# Nanobody mutations on a carrier domain-containing protein

Target, a carrier domain-containing protein: MNISQEVLRVVDEVLSLNGRSATFTRDTPLLGAIPELDSMAVVTLITTLEEQFGLVVDDDDIDGSTFATVGSLTDFVSSKLAT

Starting nanobody: QVQLVESGGGLVQAGGSLRLSCAVSGRTFGIIRMGWFRQAPGKEREFVATIVARTDFTLYADSVKGRFTISRDTAKNMVFLQMNSLKIEDTALYYCAVIDRSLLSGRRGSGRYNYWGQGTQVTVSS

Backbone model:
């Protein structure tokens, strides 16, 4: 199972990108770069990731870099799953 | 209250297979993720595999990928670990564990496995 593909699928769905995520790479910027990703979308994205991957995300788990890029978000999910 | 009981461990030759079982009982409504961990003597406990309760998404440690398979039977509240192509390095005490969201009263530091079984020994010989 490819975590990156599942994370991108969730991002595409939550932000209604209609498949635009197919061009994304680990370096693709997210927060501040994609207008659909506003403060409400961040909350929805966290909730959806929790459901998809069975995670518990605490306020203290999130910092300013978590949603910076596709790569940072993917790494965050991976680290939560491995622990 | 959730209770976990592992079984199916034993002695097996390298290259062989074992199937571990974990019986999950009690109030299981809040379980969001289940997993297997292992601890060899003198080493820290390490992640082996996990399965997400809602979606059946799975993740494996690199050392077991392609050889081990986590699965579950929801009707029987069972979690399984099929271990194929066993190596001497797989020798360890194997633990079943779950994350139960119902114990998380909005507290920080959550997301760790909060129920653990007693473990079942797997010994792989040459």
């Amino acid at each position: 199972m490819n975590i990156s593909q599942e994370v991108l699928r969730v991002v595409d769905e939550v932000l209604s990108l209609n498949g635009r995520s197919a061009t994304f790479t680990r370096d693709t910027p997210l927060l501040g770069a994609i207008p659909e990703l506003d403060s409400m979308a961040v909350v929805t994205l966290i909730t959806t990731l929790e459901e998809q991957f069975g995670l518990v995300v605490d306020d203290d788990d999130i910092d300013g870099s978590t949603f910076a890029t596709v790569g940072s978000l993917t790494d965050f999910v991976s680290s939560k799953l491995a622990t | 209250q959730v209770q976990l009981v592992e079984s199916g461990g034993g002695l097996v030759q390298a290259g062989g297979s074992l199937r571990l079982s974990c019986a999950v009982s009690g109030r299981t409504f809040g379980i969001i993720r289940m997993g297997w961990f292992r601890q060899a003597p003198g080493k820290e406990r390490e992640f082996v595999a996990t399965i997400v309760a809602r979606t059946d998404f799975t993740l494996y440690a690199d050392s077991v990928k392609g050889r081990f398979t986590i699965s579950r039977d929801t009707a029987k509240n069972m979690v399984f670990l099929q271990m194929n192509s066993l190596k001497i390095e797989d020798t360890a005490l194997y633990y079943c564990a779950v994350i139960d969201r119902s114990l998380l009263s909005g507290r920080r530091g959550s997301g760790r496995y909060n129920y653990w079984g007693q473990g079942t020994q797997v010994t792989v010989s040459s």

Everything below is computed, not measured: a model predicted each complex, and each mutation was judged by how its modelled interface compared with that of the design it came from. Residues are numbered sequentially along each chain, not by an antibody scheme.

## 1. Positions 54 and 57

The first candidate combined two CDR2 mutations, R to S at position 54 and F to L at position 57. R54 formed a salt bridge with the target's E51, while F57 lay against M1, I3, E6 and F53. Together they left computed binding about level, and the starting design stayed the current lead. S54 kept a hydrogen bond to the backbone of E51, and L57 still touched E6 and F53. These remaining contacts may have offset the lost charge pair and aromatic ring.

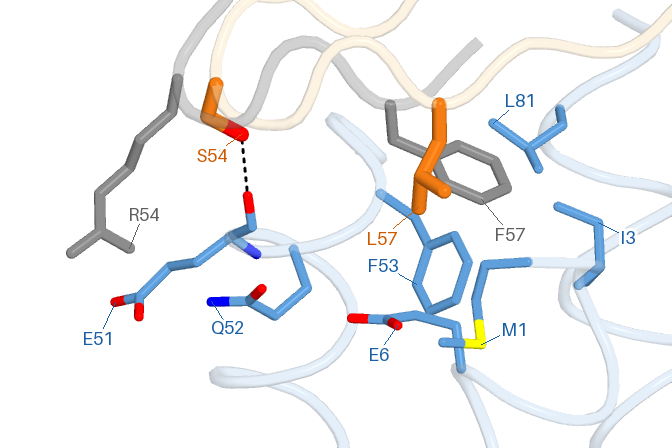
R to S at position 54 and F to L at position 57, near target residues M1, I3, E6, E51, Q52, F53 and L81; the old side chains are gray, the new ones orange and the target blue. Only one of the repeated predictions is pictured each time, with dashes for its possible hydrogen bonds; the discussion ignores those that don't recur across predictions.

## 2. Positions 32 and 110

This candidate carried I to Y at position 32 in CDR1 and S to V at position 110 in CDR3. I32 rested on the target's G54; S110 was only loosely near V56, D58 and K80. The pair was predicted to bind worse, so the lead did not change. The model could not place either new residue reliably, leaving no contacts to interpret. Tyrosine's bulk beside G54 is one possible problem, but S110V may share the blame.

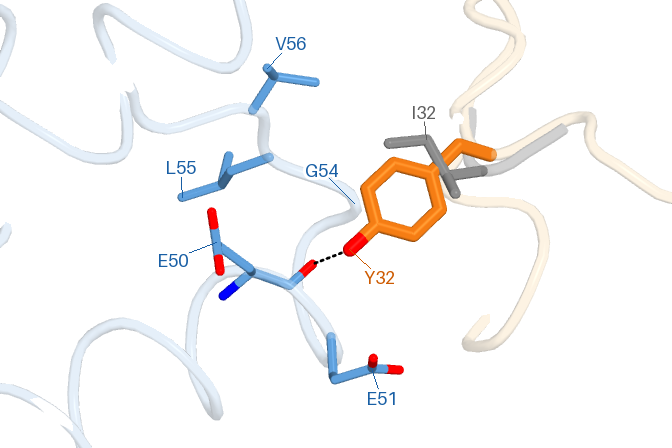
I to Y at position 32, with target residues E50, E51, G54, L55 and V56.

## 3. Positions 32 and 50

Here I to T at position 32 was joined by T to V at position 50, in CDR2. I32 packed against the target's G54, and T50 sat near L81 without firm contact. The pair was predicted to improve binding and became the current lead. T32 stayed against G54 and added a hydrogen bond to its backbone, while V50 now packed on L81. Elsewhere, R33 gained contact with G54, R101 with V56, and Y113 a hydrogen bond to the backbone of L81. A polar group at 32 and a greasy one at 50 plausibly suit these neighbors, though their shares cannot be separated.

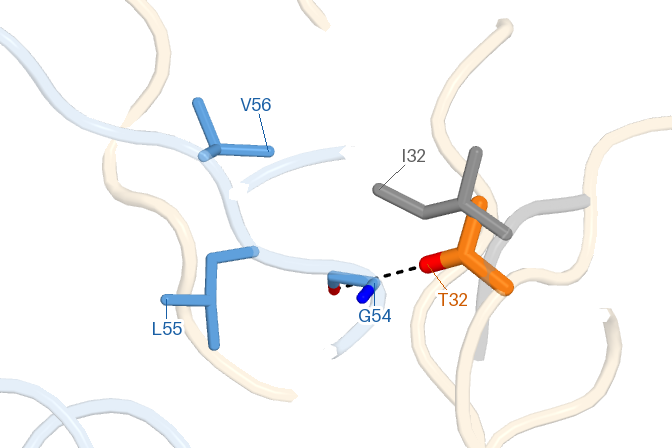
I to T at position 32, with target residues G54, L55 and V56.

## 4. Positions 33 and 112

R to Q at position 33 in CDR1 came with R to T at position 112 in CDR3. R33 hydrogen-bonded to the backbones of the target's G54 and K80 and packed on G54 and L81; R112 was loosely near T83. The modelled interface deteriorated badly, and the lead was kept. Neither new residue had a dependable position. Glutamine is polar but shorter and uncharged, so it may not replace arginine's several contacts; the loss of R112 could also have contributed.

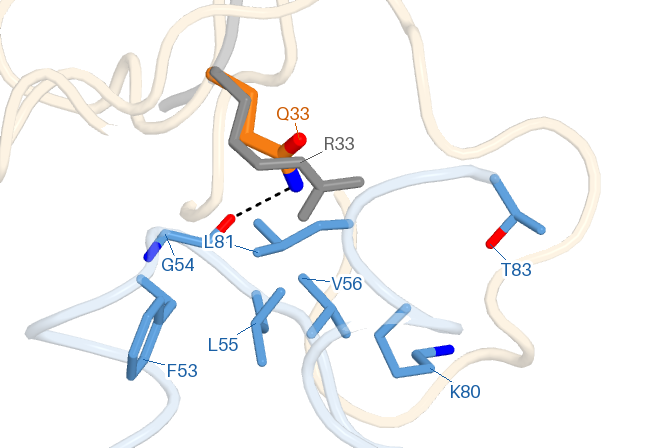
R to Q at position 33, with target residues F53, G54, L55, V56, K80, L81 and T83.

## 5. Positions 33 and 55

The next candidate had R to K at position 33 and T to G at position 55. R33 held the same contacts with G54, K80 and L81, and T55, in CDR2, packed on the target's Q52 and hydrogen-bonded to its backbone. Computed binding went down sharply, so the lead stood. The new residues were not confidently placed. Lysine keeps the positive charge, which suggests that charge alone may not be enough at 33, but glycine also removed T55's side-chain hydrogen bond.

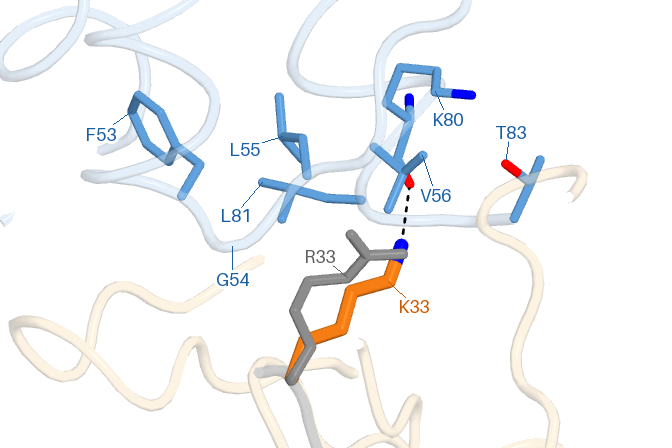
R to K at position 33, with target residues F53, G54, L55, V56, K80, L81 and T83.

## 6. Positions 107 and 111

Two CDR3 mutations followed: R to S at position 107 and G to A at position 111. In the current lead, R107 made a salt bridge with the target's E50 and a hydrogen bond to T47, while G111 was loosely near V56, K80 and T83. The pair was predicted to impair binding severely and was dropped. No trustworthy placement emerged for either residue. Serine cannot form the salt bridge, a plausible cost, but the extra methyl at 111 may matter as well.

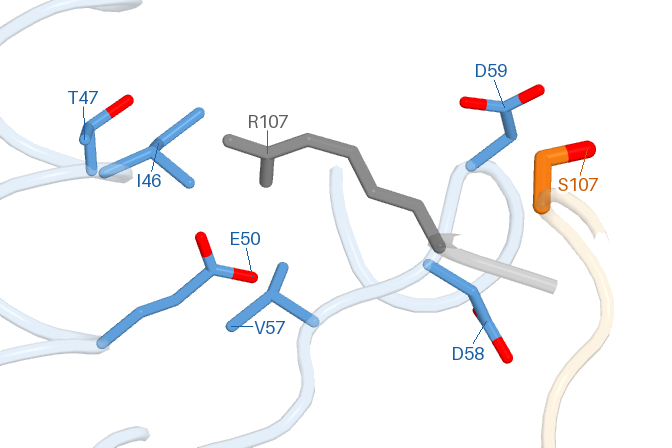
R to S at position 107, with target residues I46, T47, E50, V57, D58 and D59.

## 7. Positions 52 and 112

V to L at position 52, in CDR2, was paired with R to S at position 112. V52 packed on the target's F53, and R112 was again only loosely near T83. The modelled interaction became far weaker, and the lead remained. The model was unsure where both replacements sat. Leucine is as greasy as valine but larger, so size may be the difficulty at 52, unless the change at 112 was responsible.

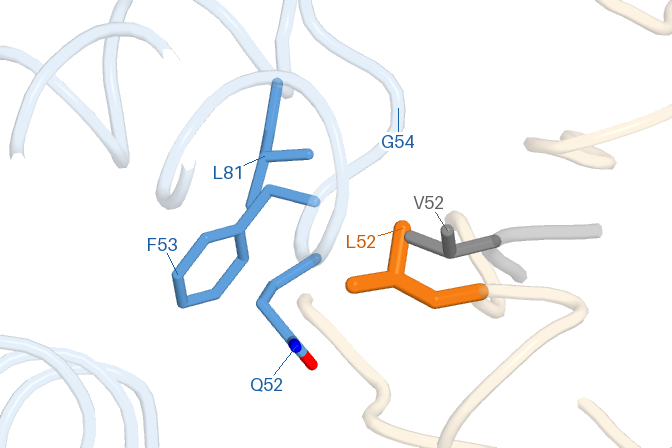
V to L at position 52, with target residues Q52, F53, G54 and L81.

## 8. Positions 33 and 111

This candidate took R to F at position 33 and G to V at position 111. R33 bonded to the backbones of G54 and K80 and packed on G54 and L81; G111 lay loosely near V56, K80 and T83. It was predicted to bind far worse, leaving the lead in place. Neither residue settled into a clear position. Phenylalanine could still offer greasy contact but no side-chain hydrogen bonds, while valine added bulk at 111, so either might be at fault.

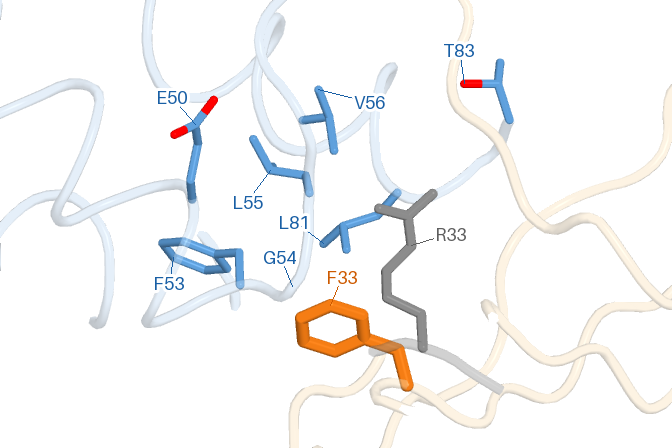
R to F at position 33, with target residues E50, F53, G54, L55, V56, L81 and T83.

## 9. Positions 32 and 52

T to G at position 32 was combined with V to A at position 52. T32 packed on G54 and hydrogen-bonded to its backbone, and V52 packed on F53. Binding was predicted to get worse, and the lead was retained. A52 still touched F53, but G32 was left only loosely near F53 and G54. R101 gained contacts with E50 and G54, while L59 lost I3. The missing hydrogen bond at 32 is a likely cost, though the smaller residue at 52 may add to it.

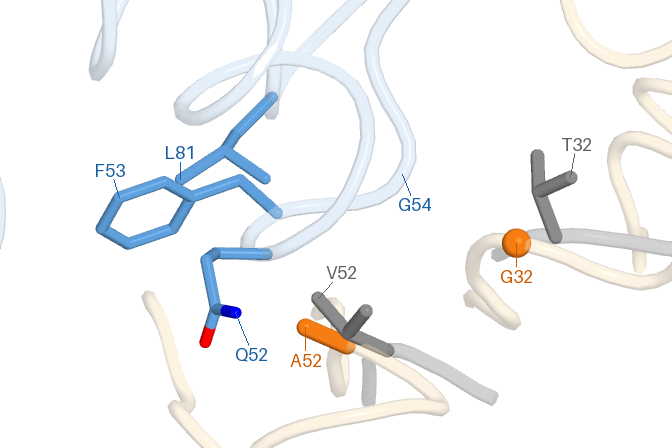
T to G at position 32 and V to A at position 52, with target residues Q52, F53, G54 and L81.

## 10. Positions 33 and 107

Both arginines changed in this candidate: R to S at position 33 and R to G at position 107. R33 bridged G54, K80 and L81 as before, and R107 paired with E50 and bonded to T47. The modelled interface again deteriorated heavily, so nothing was carried forward. The new side of the complex could not be placed with certainty. Two positive charges and their long side chains were lost together, which may explain the drop without dividing it between them.

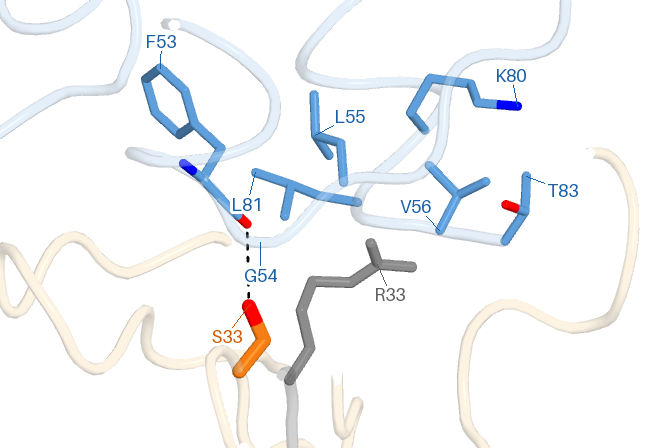
R to S at position 33, with target residues F53, G54, L55, V56, K80, L81 and T83.

## 11. Positions 103 and 104

Two neighboring CDR3 residues changed, L to R at position 103 and L to V at position 104. L103 had no steady contact with the target, whereas L104 packed on V56. The modelled interaction got stronger, and this pair joined the current lead. Yet R103 made no steady contact either, and V104 lost its hold on V56. The contacts do not explain the gain.

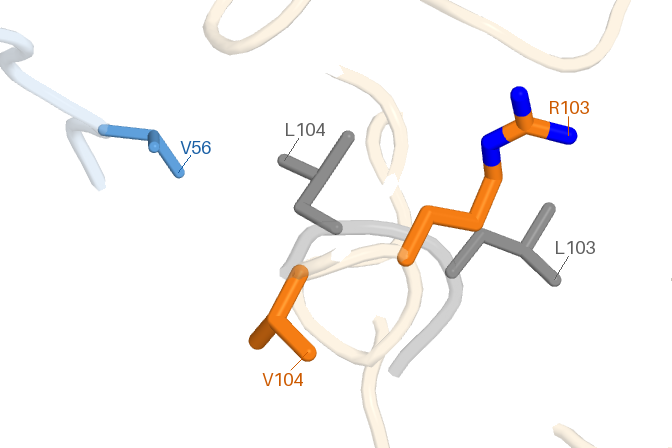
L to R at position 103 and L to V at position 104, with target residue V56.

## 12. Positions 32 and 33

Adjacent CDR1 residues both became asparagine: T to N at position 32 and R to N at position 33. T32 packed on G54 and bonded to its backbone, while R33 reached G54, K80 and L81. The candidate was predicted to bind far worse and was set aside. The model gave no reliable position for either asparagine. Asparagine is polar but much shorter than arginine and uncharged, so the change at 33 may be costly; the effect of T32N stays hidden.

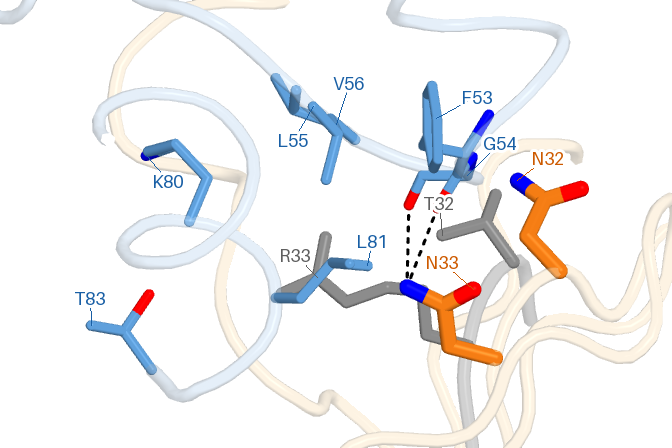
T to N at position 32 and R to N at position 33, with target residues F53, G54, L55, V56, K80, L81 and T83.

## 13. Position 99

A single CDR3 mutation, I to L at position 99, was tried next. I99 was loosely near the target's G54 and V56. Computed binding went up by a large margin, and L99 entered the current lead. Its own surroundings looked the same as before, and R33 even lost its packing on G54, so the listed contacts give no reason for the gain.

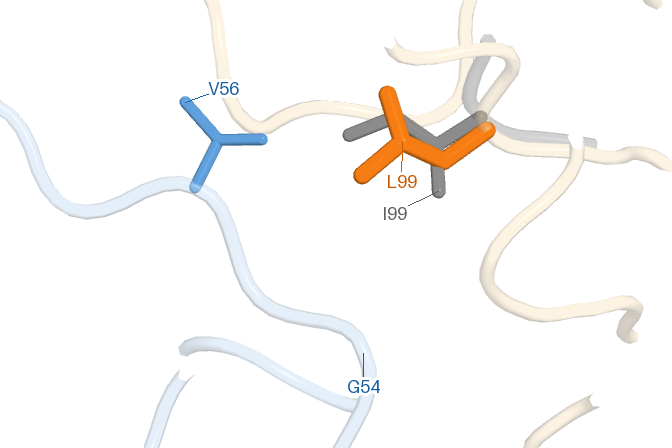
I to L at position 99, with target residues G54 and V56.

## 14. Positions 54 and 99

R to Y at position 54 was joined by L to V at position 99. In the current lead, R54 was only loosely near E51 and Q52, and L99 loosely near G54 and V56. The pair was predicted to impair binding, and the lead was kept. Neither Y54 nor V99 held steady contact. R33 gained a hydrogen bond to the backbone of L81, but F37 lost its packing on A82. Valine's shorter side chain may reach less well from 99, though R54Y could also be to blame.

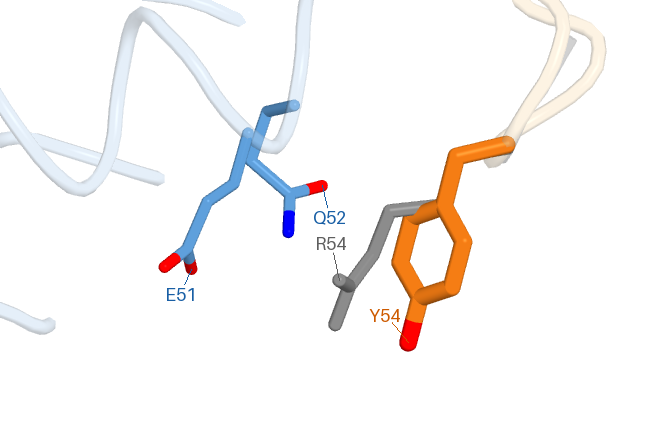
R to Y at position 54, with target residues E51 and Q52.

## 15. Position 33

R to Y at position 33 was tested alone. R33 hydrogen-bonded to the backbones of G54 and K80 and packed on L81. The modelled interface became far worse, and the lead stayed as it was. Y33 had no dependable placement. Tyrosine is polar at its tip and aromatic, but it lacks arginine's charge, which may be part of what this site needs.

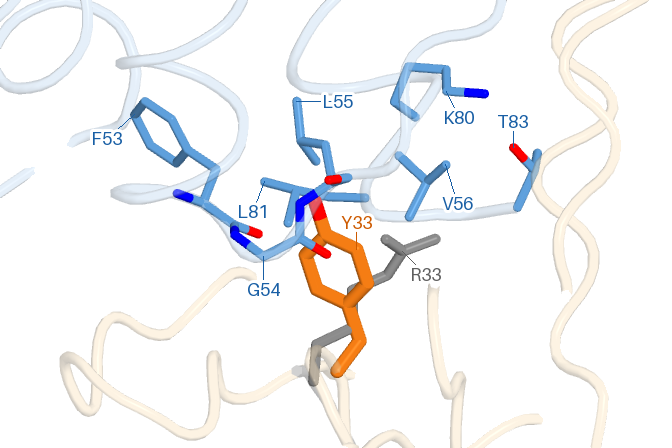
R to Y at position 33, the variant laid onto the earlier design's pose, with target residues F53, G54, L55, V56, K80, L81 and T83.

## 16. Positions 52 and 113

V to L at position 52 returned, now with Y to F at position 113 in CDR3. V52 packed on F53. Y113 packed on T83, shared a backbone-to-backbone hydrogen bond with it, and used its side chain to bond to the backbone of L81. Predicted binding fell steeply, and the lead did not move. Neither new residue was placed with confidence. Phenylalanine lacks the hydroxyl needed for the side-chain bond, a plausible loss, but V52L may also have done harm.

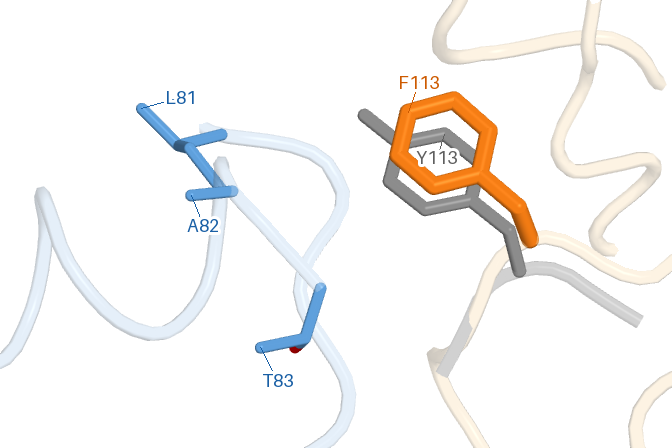
Y to F at position 113, with target residues L81, A82 and T83.

## 17. Position 107

R to S at position 107 was now made alone. In the current lead, R107 was no longer paired with E50 and lay only loosely near D58. Computed binding was essentially unchanged, and the lead was kept. S107 remained loosely near D58. With no firm contact to lose, the swap from a charged to a small polar side chain probably had little to disturb.

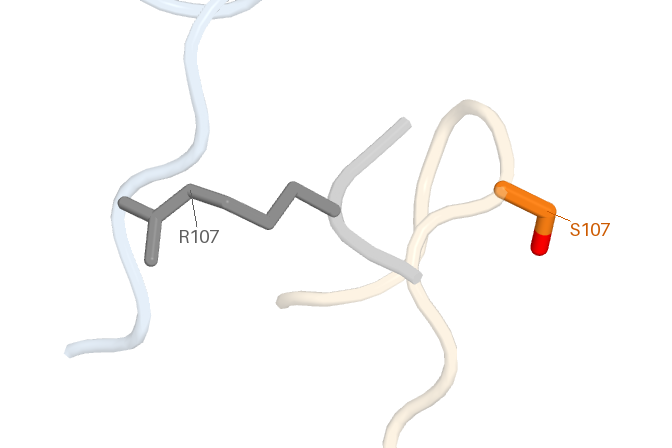
R to S at position 107, with the old binder laid onto the new pose; no target residue is close enough to be drawn.

## The best design and what the target wants

The best design was the lead set at position 99, carrying I32T, T50V, I99L, L103R and L104V. It is predicted to bind far better than the starting nanobody.

Final sequence: QVQLVESGGGLVQAGGSLRLSCAVSGRTFGITRMGWFRQAPGKEREFVAVIVARTDFTLYADSVKGRFTISRDTAKNMVFLQMNSLKIEDTALYYCAVLDRSRVSGRRGSGRYNYWGQGTQVTVSS

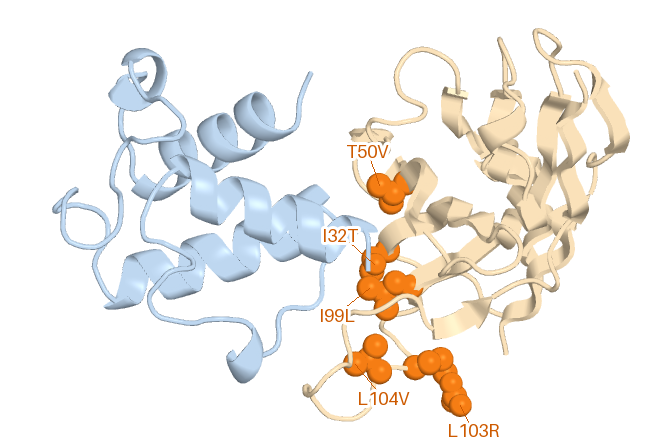
The whole final complex, with the target pale blue, the binder pale orange and the side chains that differ from the start shown as orange spheres.

The predictions favor arginine at position 33 above all. Its side chain bonds to the backbones of G54 and K80 and packs on L81, and K, Q, S, N, F and Y all came with large predicted losses, Y without any other mutation. At 32, a small polar threonine suits G54; I, Y, G and N appeared in weaker candidates, but always beside another change.

Along CDR2, the target offers greasy surface. Valine at 50 meets L81, and valine at 52 meets F53. Leucine at 52 is best avoided, having featured in two large losses, both shared with other mutations. F57 and L59 cover I3 and L81, with F37 and F47 on A82; of these only F57 was tested, and leucine there was tolerated alongside R54S. T55 bonds to the backbone of Q52 and is worth keeping, though its one test was paired with R33K.

In CDR3, the predictions favor leucine at 99 and keeping Y113, whose side chain can bond to the backbone of L81. R108 forms a salt bridge with D60, and R101 packs on V56; neither was tested. Changes at G111 and R112 came only with large losses, always in pairs, so they call for caution. R107 is freer: in the final setting, serine served about as well.